The binder covered a mostly helical and loop-lined surface of the UPF0246 protein mma_1385 from Janthinobacterium sp., where exposed aromatic rings and a leucine patch lay among charged side chains. All structures here were computed, and the binding outcomes were judged from those models rather than measured.

Target sequence: MLIVLSPAKTLDYDTPAHTEISSKPDFIKQSAELIKILRQSSPAQIASLMRISDPLASLNANRFAAWSPKFTQKNSKQAMLAFNGDVYEGLDAASMDAKQLAYAQSHIRILSGLYGVLRPLDLMQPYRLEMGTRLANAAGKDLYAFWGNTVTETLNQRIAEQQSEALVNLASEEYFKVVKPALLKAPVITPVFQDWKNGQYKIISFYAKRARGLMARYAATKGIKRPEELKSFDVDGYEFDAAASNEKTWMFRRKVGI

Starting minibinder, 84 residues: QFFFDVDDDELRRLFDYGDDDADRLFYYLDDDDYERIFDRLREKYNEDNADKLFENFHRNNPDISRSDVERLKRRFKRYLRQFQ

The two are predicted to dock like this:
């Protein structure tokens, strides 16, 4: 199986990587094109474009100015170790051993507005560019137009190499929209995580995002190759609910919030 | 809608006082909402005084678990380090 994750908005470039194993992003030329466009924007224009504060806009203007197609140990860090958010707290990549890192590099792909699709150990320079950003470019009005079929074709190539039975969607809707399901060479399975709150099961974003990371970590820990093995996911009190599930949507529920 | 622009009064509601609706605010905020809150908190707080801030938050919101408050505090500290 092949797992897709969202990136995170917050990045950690302070903590040293615990591995020297790395690879380079596949779409550096495309990233450079987007950076060229972004560099034409002032911090105020970046704040409006991305709907972010002035301090974040200035931070990102500096990131775009510093970005280089030459990836070095000084300017970059492995993507899975640099992303810092609820998904990546659940993934806990900094505690992964060599076997778990090898699984992640083989079976996980991270969707990115700037890089298209990353392997977890791809060297990544710091950036902010959400996939839903309306950045006008030569291909159209936004990044969905810019990336076109490229992300889907890249996923299909990996699906063919591994004979993946499914694409496991652990990404947000904003990010997964870059993938064209009609062109995919494998069925999509979407795990959904619900918590018992106030007398009913519901999706609670704060918990559900971390659970996506926990499931990706569970797969890496167990060396899961077949999607059916995900139905045994039991981390933090989650369990598969077959009655609430269908062929495409797999419900994982818990009553004990932590 | 309600959290597009976080102001000082909203920060006071979230961190100075407990609110019966705290479960709705905490658990349903998206990443953009938290980022806006962190931006406003950054004007007053840093890594050195963040522990007290989140202790006060937990005291005023006892229905939110200690572990969830610690997760939010770690996210805030990480957010701050981006500007160093």
């Amino acid at each position: 199986m092949l797992i897709v994750l969202s990136p995170a908005k917050t990045l950690d470039y302070d903590t040293p990587a615990h591995t020297e194993i790395s690879s380079k992003p596949d779409f550096i030329k495309q990233s450079a094109e987007l950076i060229k466009i972004l560099r034409q924007s002032s911090p105020a224009q970046i704040a409006s474009l991305m709907r972010i504060s002035d301090p974040l806009a200035s931070l990102n203007a500096n990131r775009f100015a510093a970005w280089s197609p030459k990836f070095t140990q000084k300017n970059s860090k492995q993507a899975m170790l640099a992303f810092n958010g609820d998904v990546y707290e659940g993934l806990d990549a900094a505690s992964m051993d060599a076997k778990q890192l090898a699984y992640a590099q083989s079976h996980i792909r991270i969707l990115s507005g700037l890089y298209g699709v990353l392997r977890p150990l791809d060297l990544m320079q710091p950036y902010r560019l959400e996939m839903g950003t309306r950045l006008a470019n030569a291909a159209g009005k936004d990044l969905y137009a810019f990336w076109g079929n490229t992300v889907t074709e890249t996923l299909n190539q990996r699906i063919a190499e591994q004979q993946s039975e499914a694409l496991v969607n652990l990404a947000s809707e904003e990010y997964f929209k870059v993938v064209k399901p009609a062109l995919l060479k494998a069925p999509v399975i979407t795990p959904v995580f619900q918590d018992w709150k106030n007398g009913q099961y519901k999706i609670i974003s704060f918990y559900a995002k971390r659970a996506r990371g926990l499931m990706a970590r569970y797969a890496a820990t167990k060396g899961i190759k077949r999607p059916e093995e995900l139905k045994s996911f039991d981390v933090d009190g989650y369990e598969f609910d077959a009655a609430a599930s269908n062929e495409k949507t797999w419900m994982f529920r818990r009553k004990v919030g932590i | 809608q309600f959290f597009f622009d976080v102001d000082d009064d909203e920060l006071r509601r979230l961190f100075d006082y407990g609110d019966d609706d705290a479960d709705r605010l905490f658990y349903y905020l998206d990443d953009d909402d938290y980022e806006r809150i962190f931006d406003r908190l950054r004007e007053k707080y840093n890594e050195d005084n963040a522990d007290k801030l989140f202790e006060n938050f937990h005291r005023n919101n006892p229905d939110i678990s200690r572990s969830d408050v610690e997760r939010l505090k770690r996210r805030f500290k990480r957010y701050l380090r981006q500007f160093q």

Binder helix 2 lay against the target's K197, F206 and Y207, and helix 3 presented acids to the target's K9, R128 and K209. Helix 5 ran from the target's aromatic pair past its D86 and E89 to its L56. Mutations always refer to the binder, and each mutant was built on and compared with the current lead, initially the starting design.

The first mutant combined D39E and D68A. D39 had hydrogen-bonded to the target's S53, while D68 had rested on the target's F206 and Y207 and hydrogen-bonded to the tyrosine. With these changes, predicted affinity fell sharply. E39 kept the bond to S53 and reached the target's L56, but A68 made no lasting contact and the binder shifted. Losing the D68 hydrogen bond was a plausible cause, though neither mutation was tested alone.

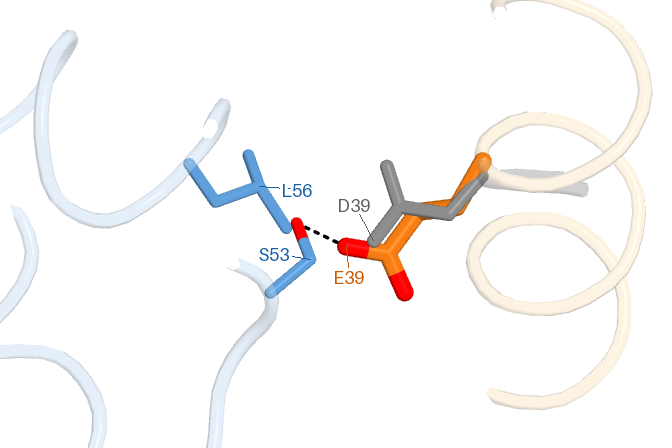
D39E beside the target's S53 and L56, with the old side chain gray, the new one orange and target residues blue. Here and below, any dashes link polar atoms that lie close in one sampled model; the text follows the consensus of the predictions, so the two can differ.

F26I, Y27D, D32S and R71Q came next. On the target, F26 had touched F206; Y27 had touched K197, I204 and Y207; D32 had paired with K9 and R128; and R71 had paired with D86 and E89 while bonding to the F206 backbone. The set rendered the binder less potent in the prediction. I26 and S32 lost touch, D27 only grazed the surface, and Q71 merely leaned on F206. Neutralizing paired charges probably contributed, but the effects could not be separated.

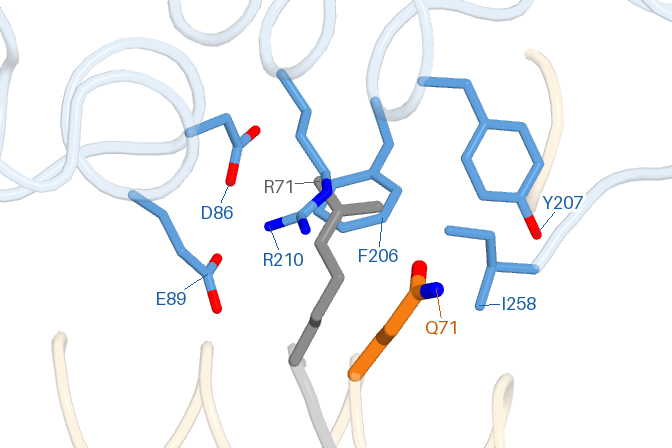
R71Q with the target's D86, E89, F206, Y207 and R210.

D23L replaced a helix 2 aspartate that had formed a salt bridge with the target's K197. The bottom line was poorer predicted binding. L23 found no stable partner, suggesting that the acid's value lay in its attraction to the lysine, which a hydrocarbon side chain could not supply.

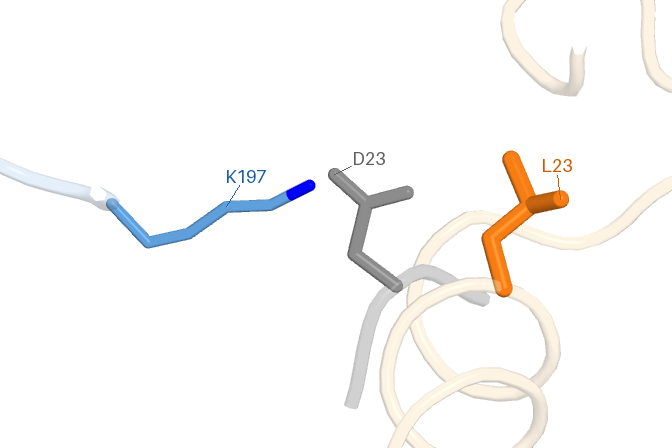
D23L and the target's K197.

D31V was paired with D68S. D31 had lain against the target's K9 and formed a salt bridge with its K209, though close to the like-charged D86; D68 had held the target's Y207. Modelled affinity decreased greatly relative to the current lead. V31 still touched K209 but had no charge to offer it, and S68 bonded instead to the backbone of the target's I258. Either lost polar interaction could have been responsible.

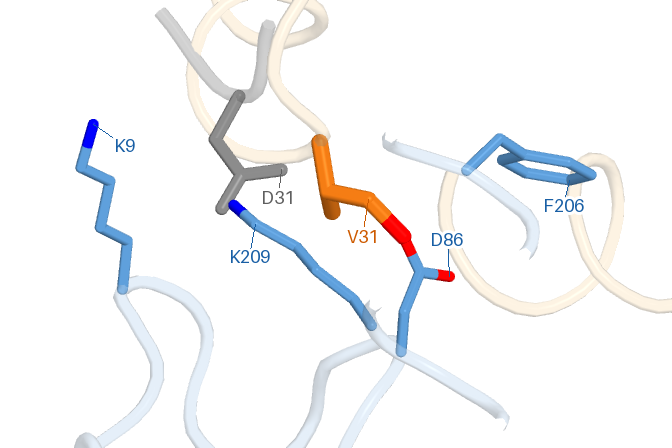
D31V among the target's K9, D86, F206 and K209.

Another mutant carried Y27V, D31W, D32Y and Y79I. Y27 had hydrogen-bonded to the target's Y207, the aspartates had faced the target's K9, R128 and K209, and Y79 had rested on the target's L56. This mutant was expected to bind far less avidly than the current lead. The model could not place it reliably, so its contacts were unknown. Bulky neutral rings seemed a poor match for that basic patch, although the other mutations may have mattered too.

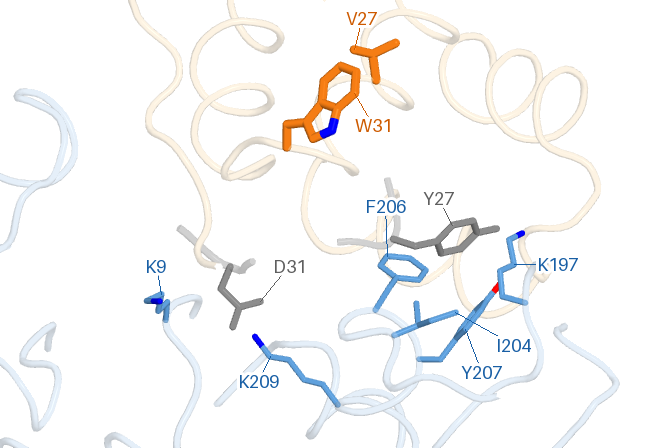
Y27V and D31W laid onto the earlier design's pose, near the target's K9, K197, Y207 and K209.

D68L and R74M altered helix 5, where D68 had bonded to the target's Y207 and R74 had paired with the target's E89. Our model estimated that they greatly diminished binding. Again no dependable binding arrangement emerged, and neither new side chain could reproduce the old polar interaction. Alanine, serine and leucine at 68 had each now accompanied a large loss, which implicated the aspartate without isolating it.

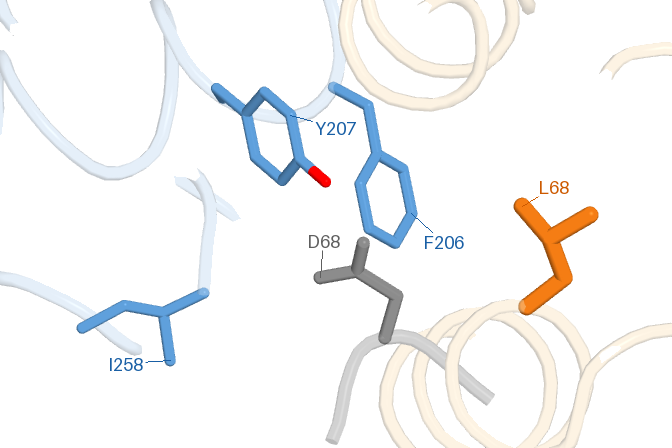
D68L laid onto the earlier design's pose, beside the target's F206, Y207 and I258.

Y28M removed a helix 2 tyrosine that had hydrogen-bonded to the target's K202. With this modification, predicted affinity fell. M28 made no persistent contact and nothing else changed appreciably, so the tyrosine's hydroxyl was probably what the binder missed.

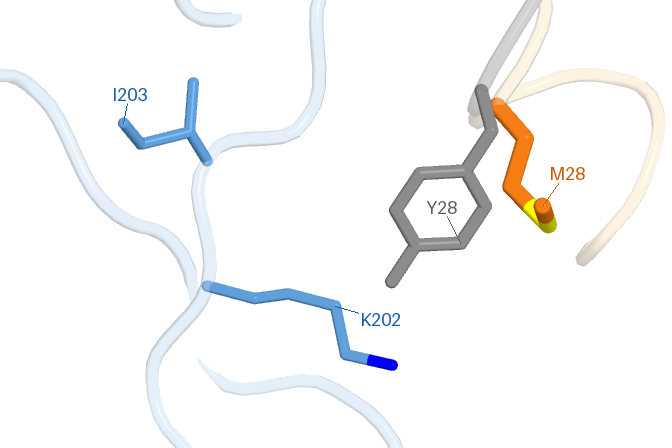
Y28M near the target's K202 and I203.

D19S, F26I, Y27D and F83L were then combined. D19 sat in a loop without a regular target partner, F26 and Y27 had covered the target's F206 and Y207, and F83 had lain across the target's P55, L56 and L59. Together they made the binder much less potent in the model. I26 touched both aromatic rings and D27 formed salt bridges with the target's K197 and K202, but L83 no longer reached L59, and the binder's R71, R75 and R78 lost some packing. Weaker seating of helix 5 may have outweighed the new contacts.

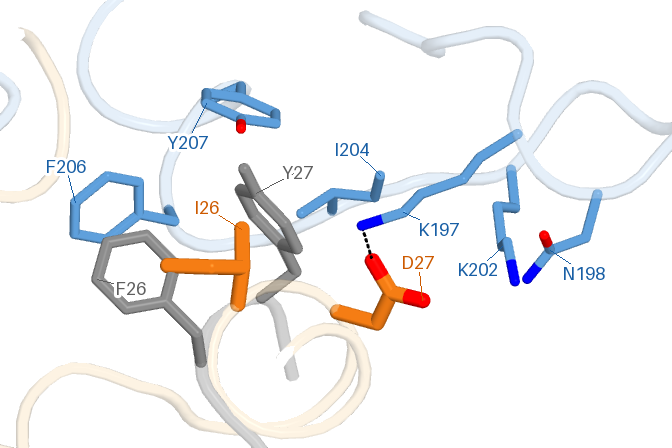
Y27D and F26I with the target's K197, K202, I204, F206 and Y207.

F26I, Y27E, D39E and Q84R formed the next set. F26 and Y27 had again been on the target's aromatic pair, D39 had bonded to the target's S53, and the terminal Q84 had had no steady partner. The net result was improved predicted binding, and this mutant became the current lead. On the target, I26 packed against F206 and Y207, E27 paired with K197 and K202, E39 lay on S53 and P55, and R84 brushed D14. An acid facing lysines made chemical sense, but D27 had formed the same bridges in a much weaker mutant, so those alone did not explain the gain.

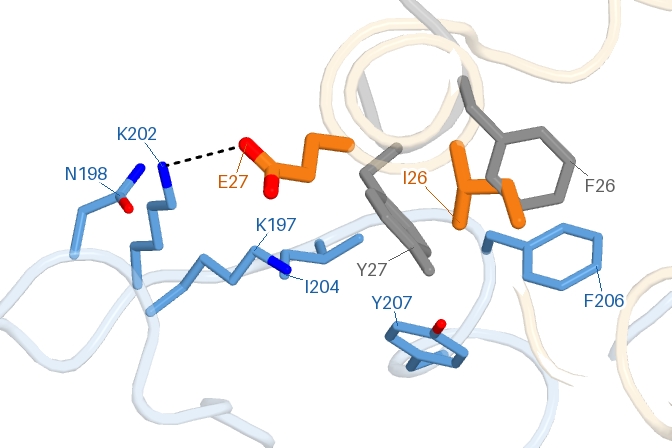
Y27E and F26I with the target's K197, K202, I204, F206 and Y207.

R75K exchanged one base for another in helix 5, where R75 had packed and paired with the target's D86. Computed affinity increased over the current lead, and the mutation was carried forward. K75 kept the salt bridge and also touched the target's F206, while the binder's R71 and R78 gained bridges to the target's E89. Some packing was lost elsewhere, but the slimmer lysine may have let the neighboring arginines settle against the acidic patch.

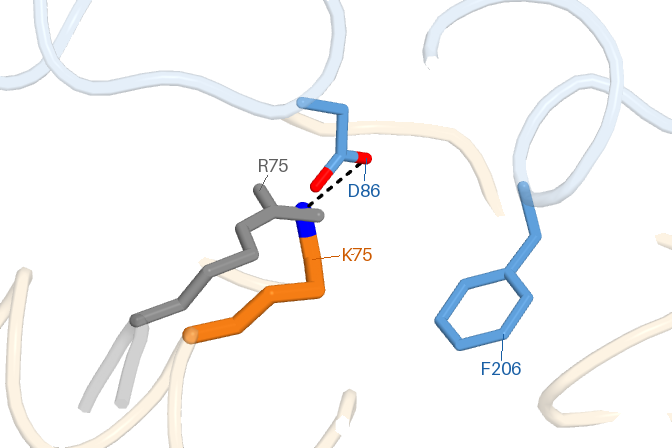
R75K with the target's D86 and F206.

I26M changed the helix 2 residue now resting on the target's F206 and Y207. The mutant was predicted to bind far less avidly than the current lead. M26 retained only F206, and the binder's Y79 and Q82 lost packing on the target's L56 and T10. A compact, branched side chain probably fitted against the rings better than a flexible methionine.

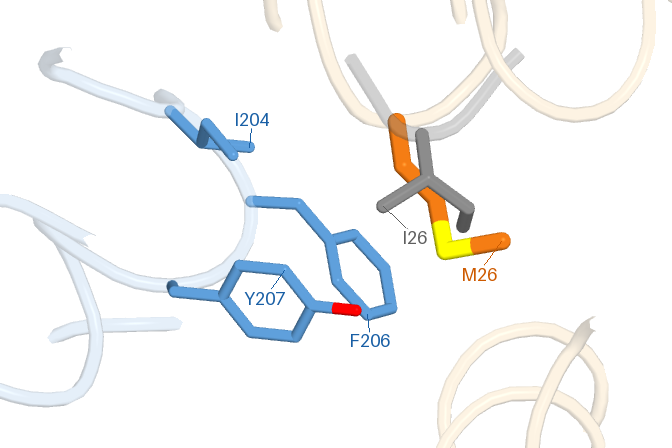
I26M beside the target's I204, F206 and Y207.

R42K and R78I were introduced together. R42 in helix 3 had only skimmed the target's P55, whereas R78 in helix 5 had touched the target's N84 and paired with its E89. The model estimated that binding diminished greatly. K42 lost contact, and I78 packed on the target's T10 and N84 with no salt bridge. The missing charge at 78 was the likelier cause, though R42K could not be excluded.

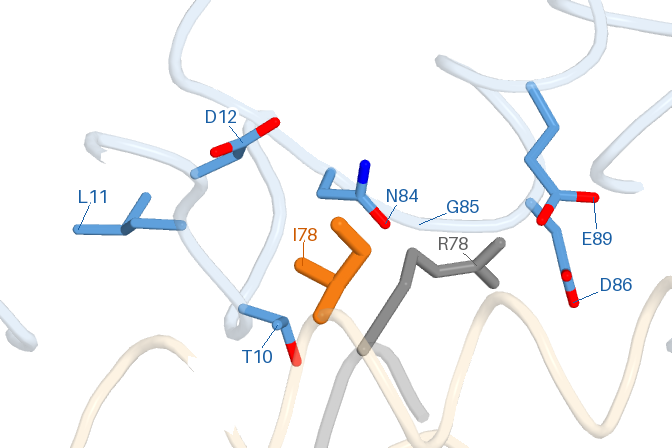
R78I among the target's T10, D12, N84, D86 and E89.

E35V replaced the helix 3 glutamate that had formed a salt bridge with the target's R128. Through this one change, predicted affinity dropped steeply. V35 made only glancing contact with the target's L56, apparently too little to compensate for leaving the arginine without this partner.

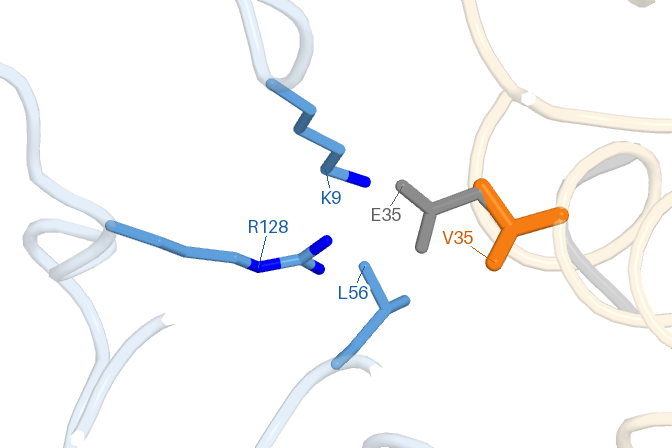
E35V with the target's K9, L56 and R128.

R42W put a large ring where the arginine had lightly touched the target's P55. It rendered the binder far less potent in the prediction. W42 did pack on P55, but the binder moved: its L29 formed backbone hydrogen bonds with the target's S205 and F206, while I26 left the aromatic pair and D23 lost the target's K197. Extra bulk at this edge seemed to have displaced better contacts elsewhere.

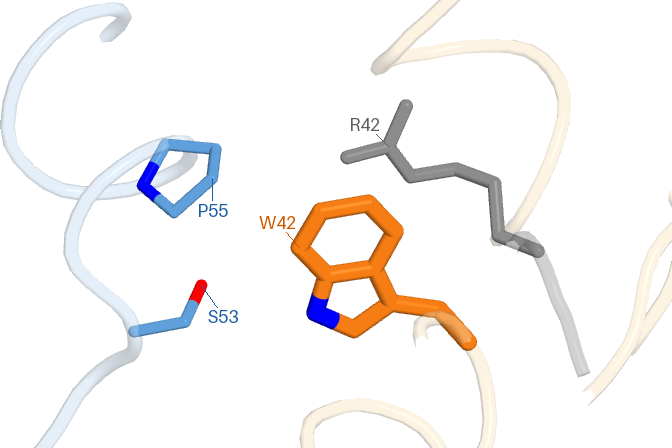
R42W beside the target's S53 and P55.

L72W and R78H both fell in helix 5, where L72 had touched the target's F206 and R78 had reached the target's N84 and E89. The upshot was poorer predicted binding. W72 still touched only F206, and H78 hydrogen-bonded to N84 but lost E89. As with isoleucine, a shorter, largely uncharged residue at 78 seemed an inadequate substitute, although the tryptophan may have shared the blame.

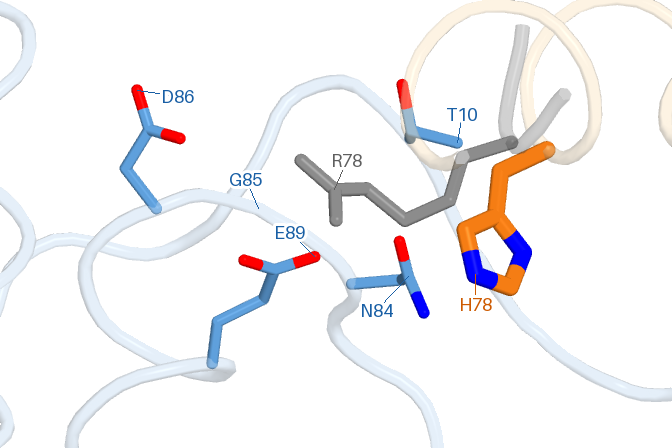
R78H among the target's T10, N84, D86 and E89.

Y17E and D19S altered helix 1 and the following loop, where neither old residue had made steady contact with the target. Predicted affinity increased relative to the current lead, and both mutations were kept. The new residues also stayed clear of the target, while the binder's distant Q82 regained hydrogen bonds to the target's R63 and L11 backbone. Any effect was presumably indirect, and the contacts did not reveal its origin.

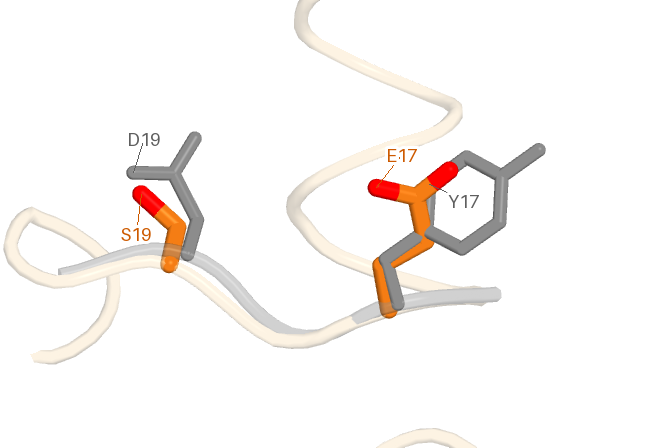
Y17E and D19S, with no target residue close enough to be drawn.

That mutant was the best overall, carrying Y17E, D19S, F26I, Y27E, D39E, R75K and Q84R. It was predicted to bind far better than the starting design, and its interface was modelled with confidence.

Final sequence: QFFFDVDDDELRRLFDEGSDDADRLIEYLDDDDYERIFERLREKYNEDNADKLFENFHRNNPDISRSDVERLKRKFKRYLRQFR

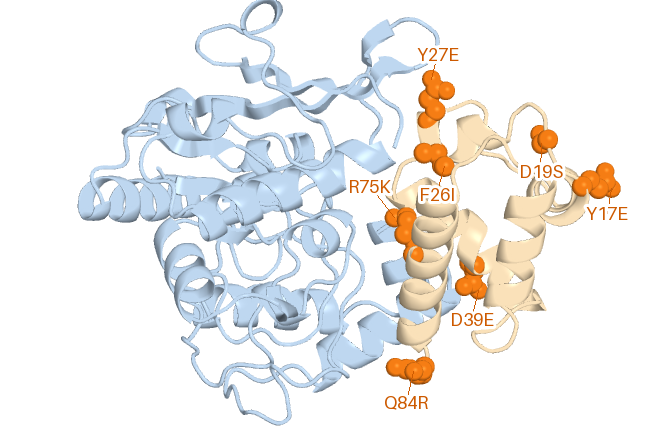
The final complex, with the target pale blue, the binder pale orange and the side chains that differ from the start as orange spheres.

The predictions favored a binder that enclosed the target's F206 and Y207 while matching the surrounding charges. Binder I26, Y34, D68, R71, L72 and K75 packed around those rings, with isoleucine preferred to methionine at 26 and D68 hydrogen-bonding to Y207. Acids at binder positions 27, 31, 32 and 35 faced the target's lysines and R128, and single mutations supported keeping D23, Y28 and E35. Bases at 71, 74, 75 and 78 met the target's D86 and E89, with lysine preferred to arginine at 75. At the end of helix 5, the binder's Y79 and F83 covered the target's L56 and Q82 supplied hydrogen bonds, while the terminal R84 paired with the target's D14. The models argued against trading paired charges or hydrogen-bonding groups for hydrophobic side chains, replacing D68, or placing tryptophan at 42.